# Side-chain swaps in a minibinder against a bacterial transcriptional regulator

The target is a transcriptional regulator from the Terrabacteria group, or possibly one domain of it.

Target sequence: MRMAQTRTRELGPAARPVAVAEDLDDASAPKASGRVELPRHIRWSGPPLTYDLSDRADRARVYEQVLREGTEDDVRFYVDADQLRELWDELVLPPAVRRAWADWLGRHRREM

Starting binder: SLEEWVEEIERALRRLRKAGPESIEYYENWFREFFGDYLAELAEAKRRGIKFPPSIEERAEELLREFVAVLKEKLQ

Co-folded model of the target and the binder:
């Protein structure tokens, strides 16, 4: 997959395209569960860490890293849409990432 | 925008305050990456001559100092 190469420099390094999996609510593919180690392209610095996805704090750490650094396929594998909605106010995200996913969440509300 | 970054830094501080000792290595690494992005964006804006309201800039600096202080306390 070729990423767009003409990203403008708006306010710094967060200008690369944000990978939004538009079908996240509809995907039936298997999801990560239990204890995971993130791929090096997502956690590219620091010592390796193992996360327990059954733990809320660990799930939040996994989600914010995947949303910042992952591909669409990474998002489909690691992120559950209902859990994303549950964690949303706790995640720490660069503004470009937050804007893209806030837009997705607004288009896929679960109010009913 | 700098206001959007301030909001995210506030979230980071709230998360750090709740963190147990087992997660401190995560926050130390995340802080470096996340605030690196912030500082790079701020530096680029200043190179272009963009001026920010002093109150927002002061708030961001206050939050960063507080984040570092809390992190140091947890590392003790």
């Amino acid at each position: 997959m070729r990423m767009a190469q003409t990203r403008t420099r708006e306010l710094g390094p967060a200008a690369r395209p944000v990978a939004v999996a538009e079908d996240l609510d509809d995907a039936s593919a298997p999801k990560a569960s239990g204890r995971v180690e993130l791929p090096r392209h997502i956690r590219w610095s620091g010592p390796p860490l193992t996360y327990d996805l059954s733990d809320r704090a660990d799930r939040a750490r996994v989600y914010e890293q995947v949303l910042r650094e992952g591909t669409e396929d990474d998002v489909r594998f690691y992120v559950d849409a209902d859990q994303l909605r549950e964690l949303w106010d706790e995640l720490v995200l660069p503004p470009a990432v937050r804007r893209a996913w806030a837009d997705w969440l607004g288009r896929h509300r679960r109010e009913m | 925008s700098l206001e959007e970054w301030v909001e995210e830094i506030e979230r980071a501080l709230r998360r750090l305050r709740k963190a147990g000792p087992e997660s401190i290595e995560y926050y130390e690494n995340w802080f470096r990456e996340f605030f690196g992005d912030y500082l790079a964006e701020l530096a680029e804006a200043k190179r272009r001559g963009i001026k920010f309201p002093p109150s927002i800039e002061e708030r961001a600096e206050e939050l960063l100092r507080e984040f570092v202080a809390v992190l140091k306390e947890k590392l003790q």

Every structure and outcome here is a computed prediction, and none comes from a binding measurement.

Step 1. R15->E ranks far lower than the starting binder, which remains the parent sequence. In the binder's first helix, R15 forms a salt bridge with target E64 and hydrogen-bonds to the backbone of target E90. Glutamate can do neither, and the variant has no reliable binding pose. Those acidic neighbours probably matter more than any repulsion between R15 and target R61.

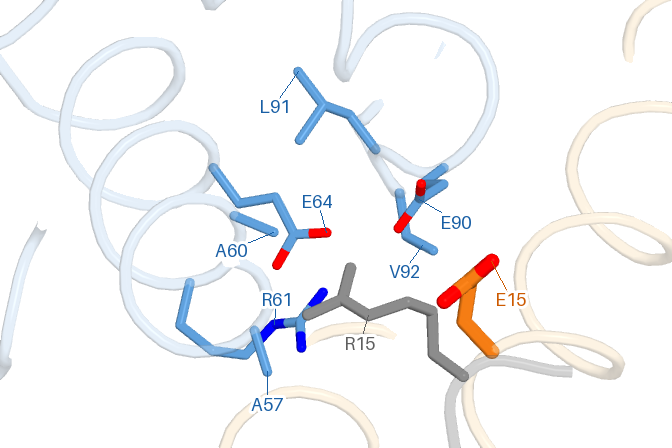
Binder R15->E near target R61, E64 and E90, with the old side chain gray, the new one orange and target residues blue. These views use one predicted model apiece and draw its polar contacts as dashes; some don't hold up in repeat predictions, and the text doesn't count them.

Step 2. L64->Y is predicted to improve binding and becomes the parent sequence. Neither side chain at this third-helix position keeps contact with the target, but the pose shifts. Binder E8 gains packing against target P95, and binder R15 against target V92, while moving clear of target R61. Binder W5 and E25 lose packing on target P94 and P47, respectively. The benefit appears indirect, perhaps from how the helices settle.

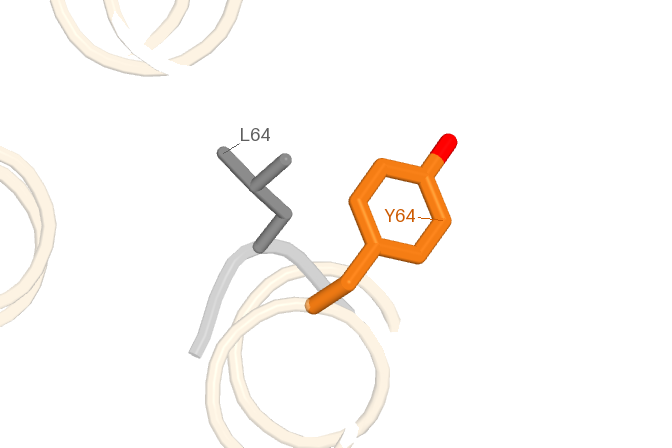
Binder L64->Y, with no target residue near enough to draw.

Step 3. W5->T/E22->N leaves the ranking about level and is not kept. In the first helix, binder W5 rests on target P95, which the smaller threonine only grazes. In the loop, binder N22 adds a backbone hydrogen bond to target R61, which E22 hardly reached. These changes may cancel, or both may matter little.

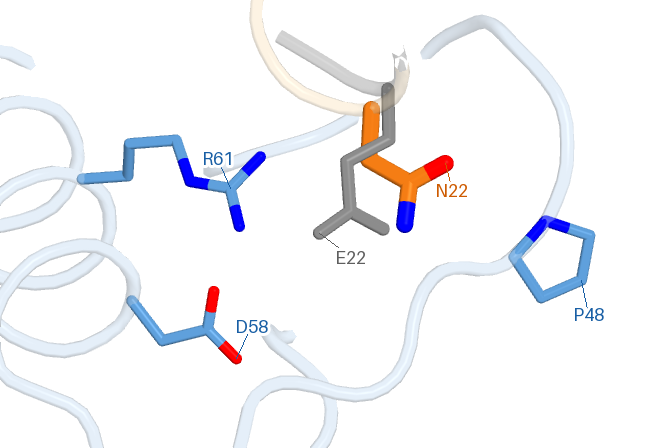
Binder E22->N beside target P48, D58 and R61.

Step 4. E8->L/R15->F brings a large predicted loss and is dropped. Binder E8, in the first helix, pairs with target R98 and hydrogen-bonds to the backbone of target L93, while binder R15 bonds to target E64 and E90. Hydrophobic replacements cannot supply these polar links, and no dependable pose emerges. The loss cannot be divided between the swaps.

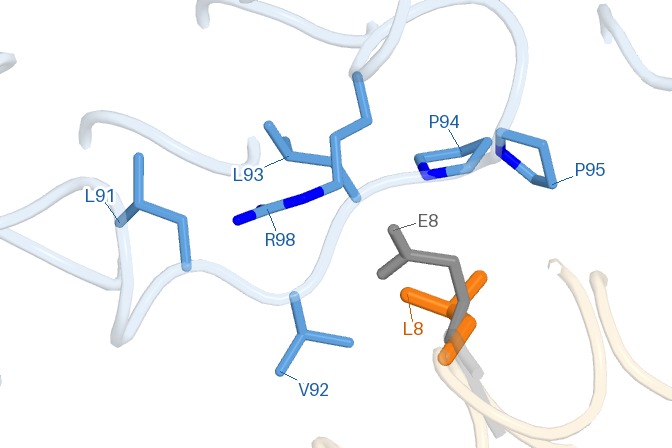
Binder E8->L near target L93, P95 and R98.

Step 5. R47->D makes no appreciable difference, so the parent sequence stays. Neither residue at this second-helix position has a lasting target contact, which probably explains why reversing the charge is tolerated.

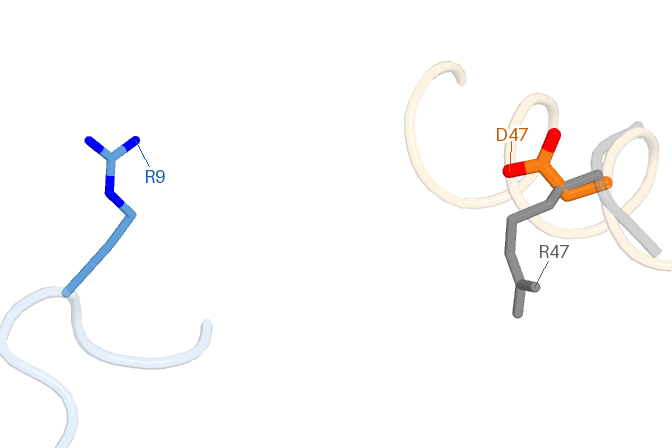
Binder R47->D with target R9.

Step 6. S23->F/Y26->L ranks lower and is set aside. In the binder's loop, F23 trades serine's hydrogen bond to target R61 for packing on target L49, Y51 and R61. In the second helix, binder Y26 packs on target R61 and Q65 and hydrogen-bonds to E64 and the R61 backbone, whereas leucine keeps only the Q65 contact. The pose also shifts, parting binder A12 from target V92. The new hydrophobic packing apparently fails to repay these losses.

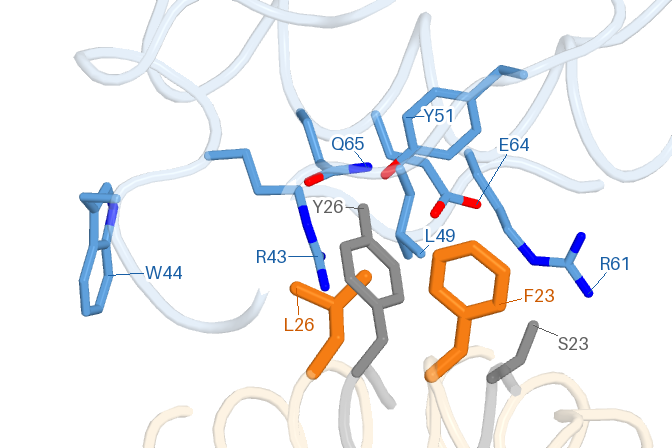
Binder S23->F/Y26->L among target L49, Y51, R61, E64 and Q65.

Step 7. E8->V is predicted to impair binding and is not adopted. Valine still touches target P95, but loses the salt bridge to target R98 and the hydrogen bond to the target's L93 backbone. A new bond from binder R11 to the backbone of target D89 does not rescue it. This single swap suggests that glutamate's reach and charge both suit the site.

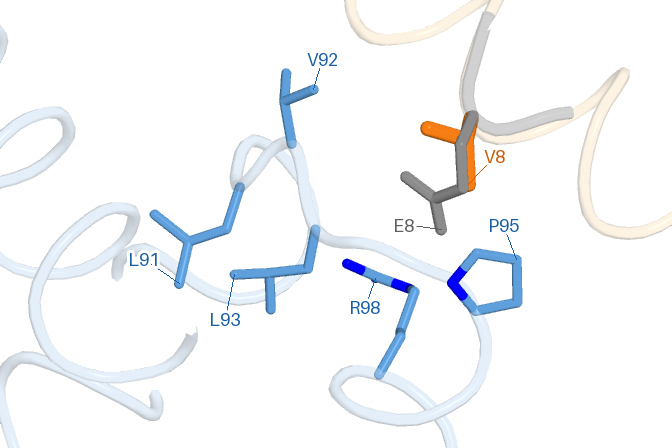
Binder E8->V beside target L93, P95 and R98.

Step 8. With F34->R, the design ranks far lower, and the parent sequence stands. Binder F34, in the second helix, lies against the hydrophobic target stretch V92, L93 and P94. Arginine yields no credible pose, plausibly because it puts a charge on that nonpolar surface, close to target R68.

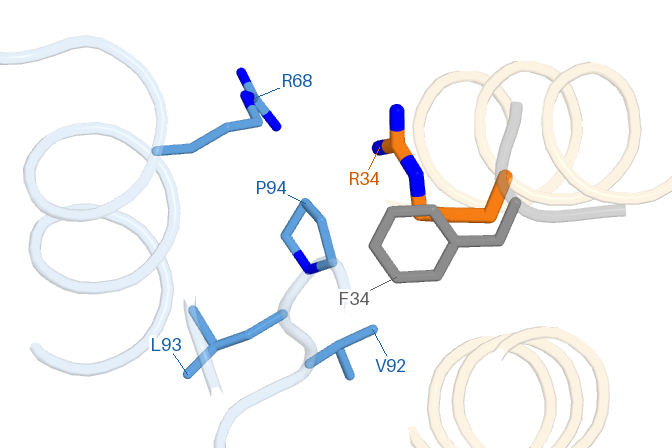
Binder F34->R near target R68, V92, L93 and P94.

Step 9. S23->A/W30->R gives a predicted gain, and both swaps are carried forward. Binder A23 packs on target R61 in place of serine's hydrogen bond. In the second helix, binder W30 packed on target W44, E64, R68, V92 and P94, yet R30 gives this up and sits near the like-charged R68. Binder W5 regains contact with target P94, while binder Y27 loses its hold on target E64. These contacts do not explain the gain.

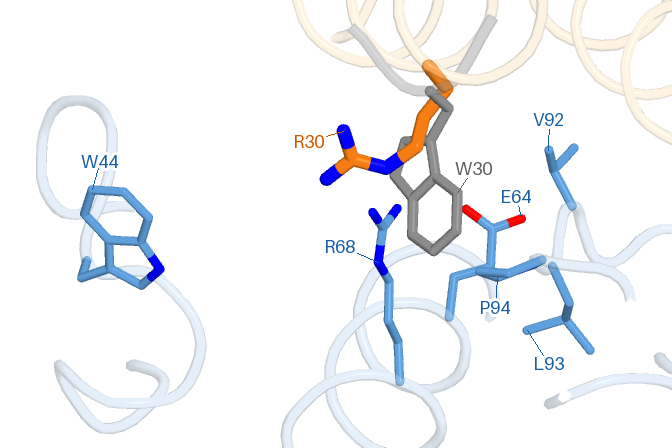
Binder W30->R among target W44, E64, R68, V92 and P94.

Step 10. Y38->F ranks about the same and is not retained. Neither ring at this second-helix position steadily touches the target, so the hydroxyl seems to contribute little.

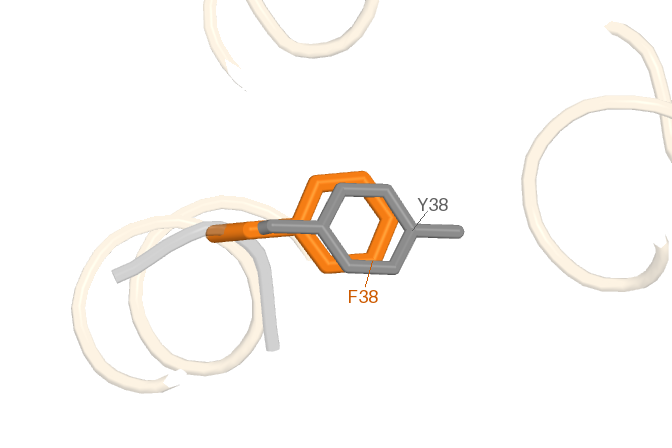
Binder Y38->F, with no target residue within drawing range.

Step 11. E8->R/E41->P is predicted to impair binding severely and is discarded. No trustworthy pose remains. Arginine at binder position 8 would face target R98, turning a salt bridge into repulsion. Binder E41 has no steady target contact in the parent sequence, but proline there could disrupt the second helix. Either swap may be responsible, or both.

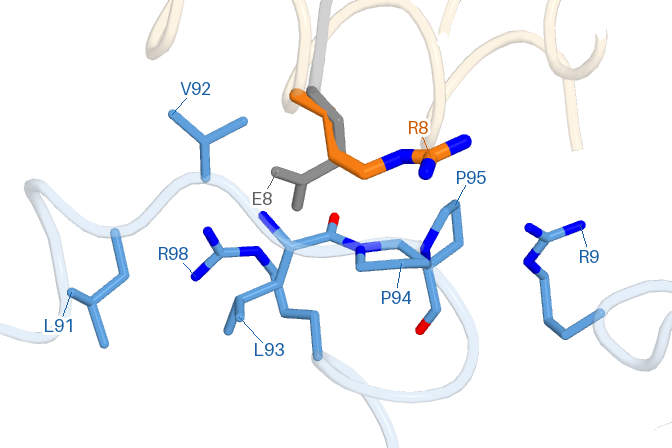
Binder E8->R, overlaid on the parent's pose, near target L93, P95 and R98.

Step 12. For E3->Y/R11->E, the predicted loss is large, and neither swap is kept. Both lie in the first helix, where binder E3 makes no regular target contact and binder R11 packs on target R98 despite their like charges. Glutamate might seem a better partner for R98, yet the variant finds no convincing pose. Repulsion from nearby target D89 and E90 is one possibility, but the tyrosine's effect cannot be separated out.

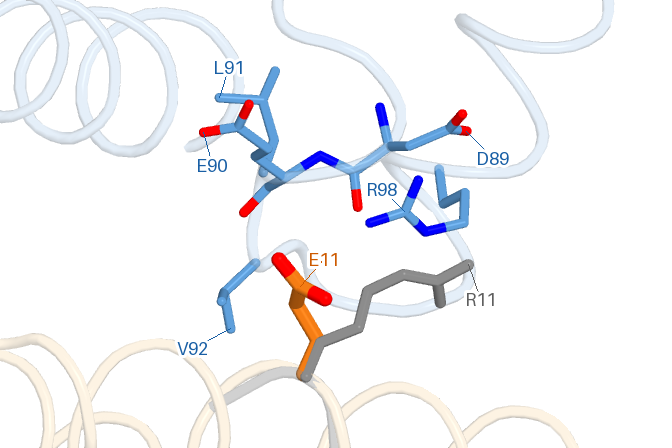
Binder R11->E, overlaid on the parent's pose, near target D89, E90 and R98.

Step 13. A23->S/F52->K leaves the ranking essentially unchanged, and the parent sequence is retained. Binder S23 restores the hydrogen bond to target R61, and binder Y27 regains one to target E64. Binder position 52, in a loop, has no sustained target contact with either residue. Extra hydrogen bonds thus bring no net benefit here. The result hints that W30->R mattered more than S23->A in step 9, though F52->K clouds the comparison.

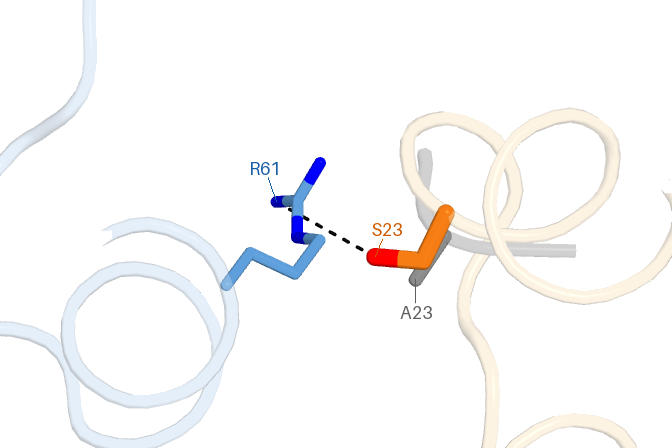
Binder A23->S beside target R61.

Step 14. E41->Q is neutral in the ranking and is not carried forward. Neither side chain holds a target contact from this part of the second helix, so the charge appears dispensable.

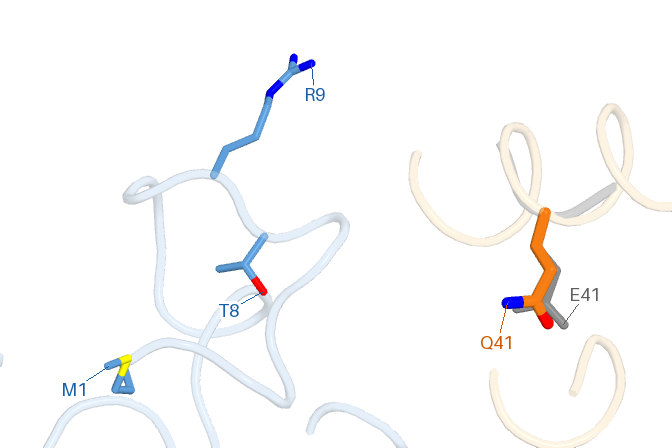
Binder E41->Q with target M1, T8 and R9.

Step 15. N29->S/A69->E ranks higher and becomes the parent sequence. In the second helix, binder S29 packs on target W44, which N29 did not steadily touch in the previous parent, and binder E25 now reaches W44 too. A smaller side chain may let the helix lie closer to that ring. Binder position 69, in the third helix, stays off the interface, but an indirect contribution cannot be excluded.

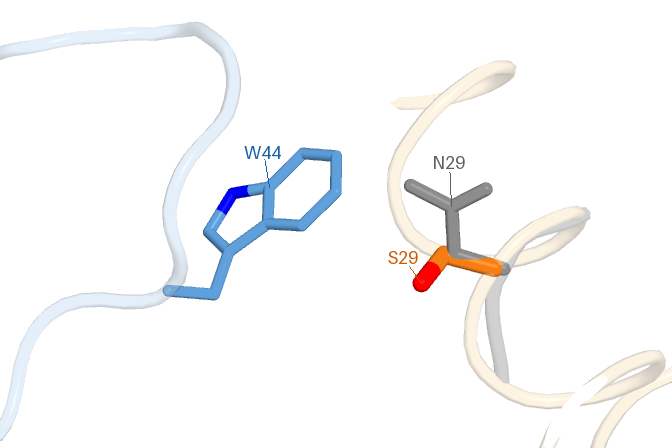
Binder N29->S beside target W44.

Step 16. Y26->R/Y27->L ranks far lower and is rejected. Binder Y26 packs on target W44, R61, E64 and Q65 and hydrogen-bonds to E64, while its neighbour Y27 leans on target R61. Without these rings, no reliable pose is found. Losing their broad surfaces and adding a positive charge near R61 could both contribute.

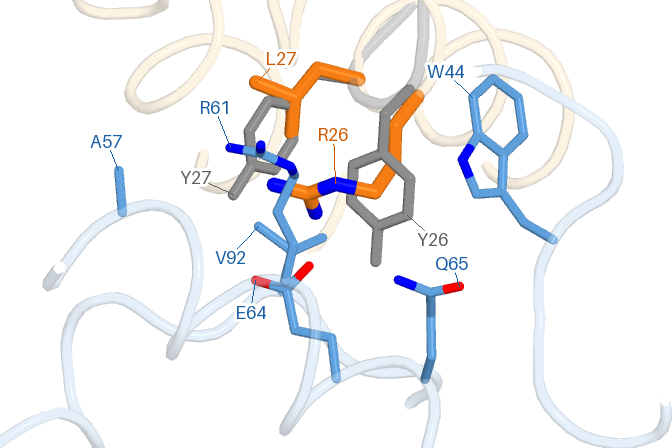
Binder Y26->R/Y27->L, overlaid on the parent's pose, near target W44, R61, E64 and Q65.

The best design comes from step 15 and carries S23->A/N29->S/W30->R/L64->Y/A69->E. It ranks far higher than the starting binder, and its interface is predicted with confidence.

Final binder: SLEEWVEEIERALRRLRKAGPEAIEYYESRFREFFGDYLAELAEAKRRGIKFPPSIEERAEELYREFVEVLKEKLQ

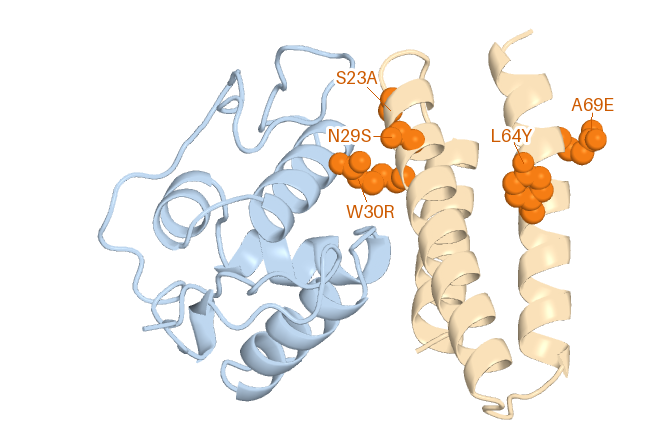
The final complex, with the target pale blue, the binder pale orange and side chains that differ from the start as orange spheres.

Against this target, the predictions favor charged anchors flanking a hydrophobic contact. Single swaps give the clearest support to binder E8, R15 and F34. Position 8 suits a glutamate that reaches target R98 and the L93 backbone. Position 15 suits an arginine among the target's acidic residues, pairing with E64 at the start and E90 in the final design. Position 34 suits an aromatic ring on target V92, L93 and P94.

Paired swaps also favor a tyrosine at binder position 26, against target W44, R61, E64 and Q65, and small side chains at binder positions 23 and 29. Salt bridges from binder E4 to target R99 and binder E33 to target R68 appear at both start and finish, but are untested. Binder Y64, R30 and E69 accompany predicted gains without a clear direct contact to account for them.

The predictions argue against reversing the charge at binder position 15, replacing E8 with a hydrophobic residue or putting a charge in place of F34. Less firmly, they warn against making position 8 positive or position 11 negative, and against removing the tyrosines at 26 and 27. Swaps at binder positions 38 and 47, and a conservative one at 41, offer no predicted gain.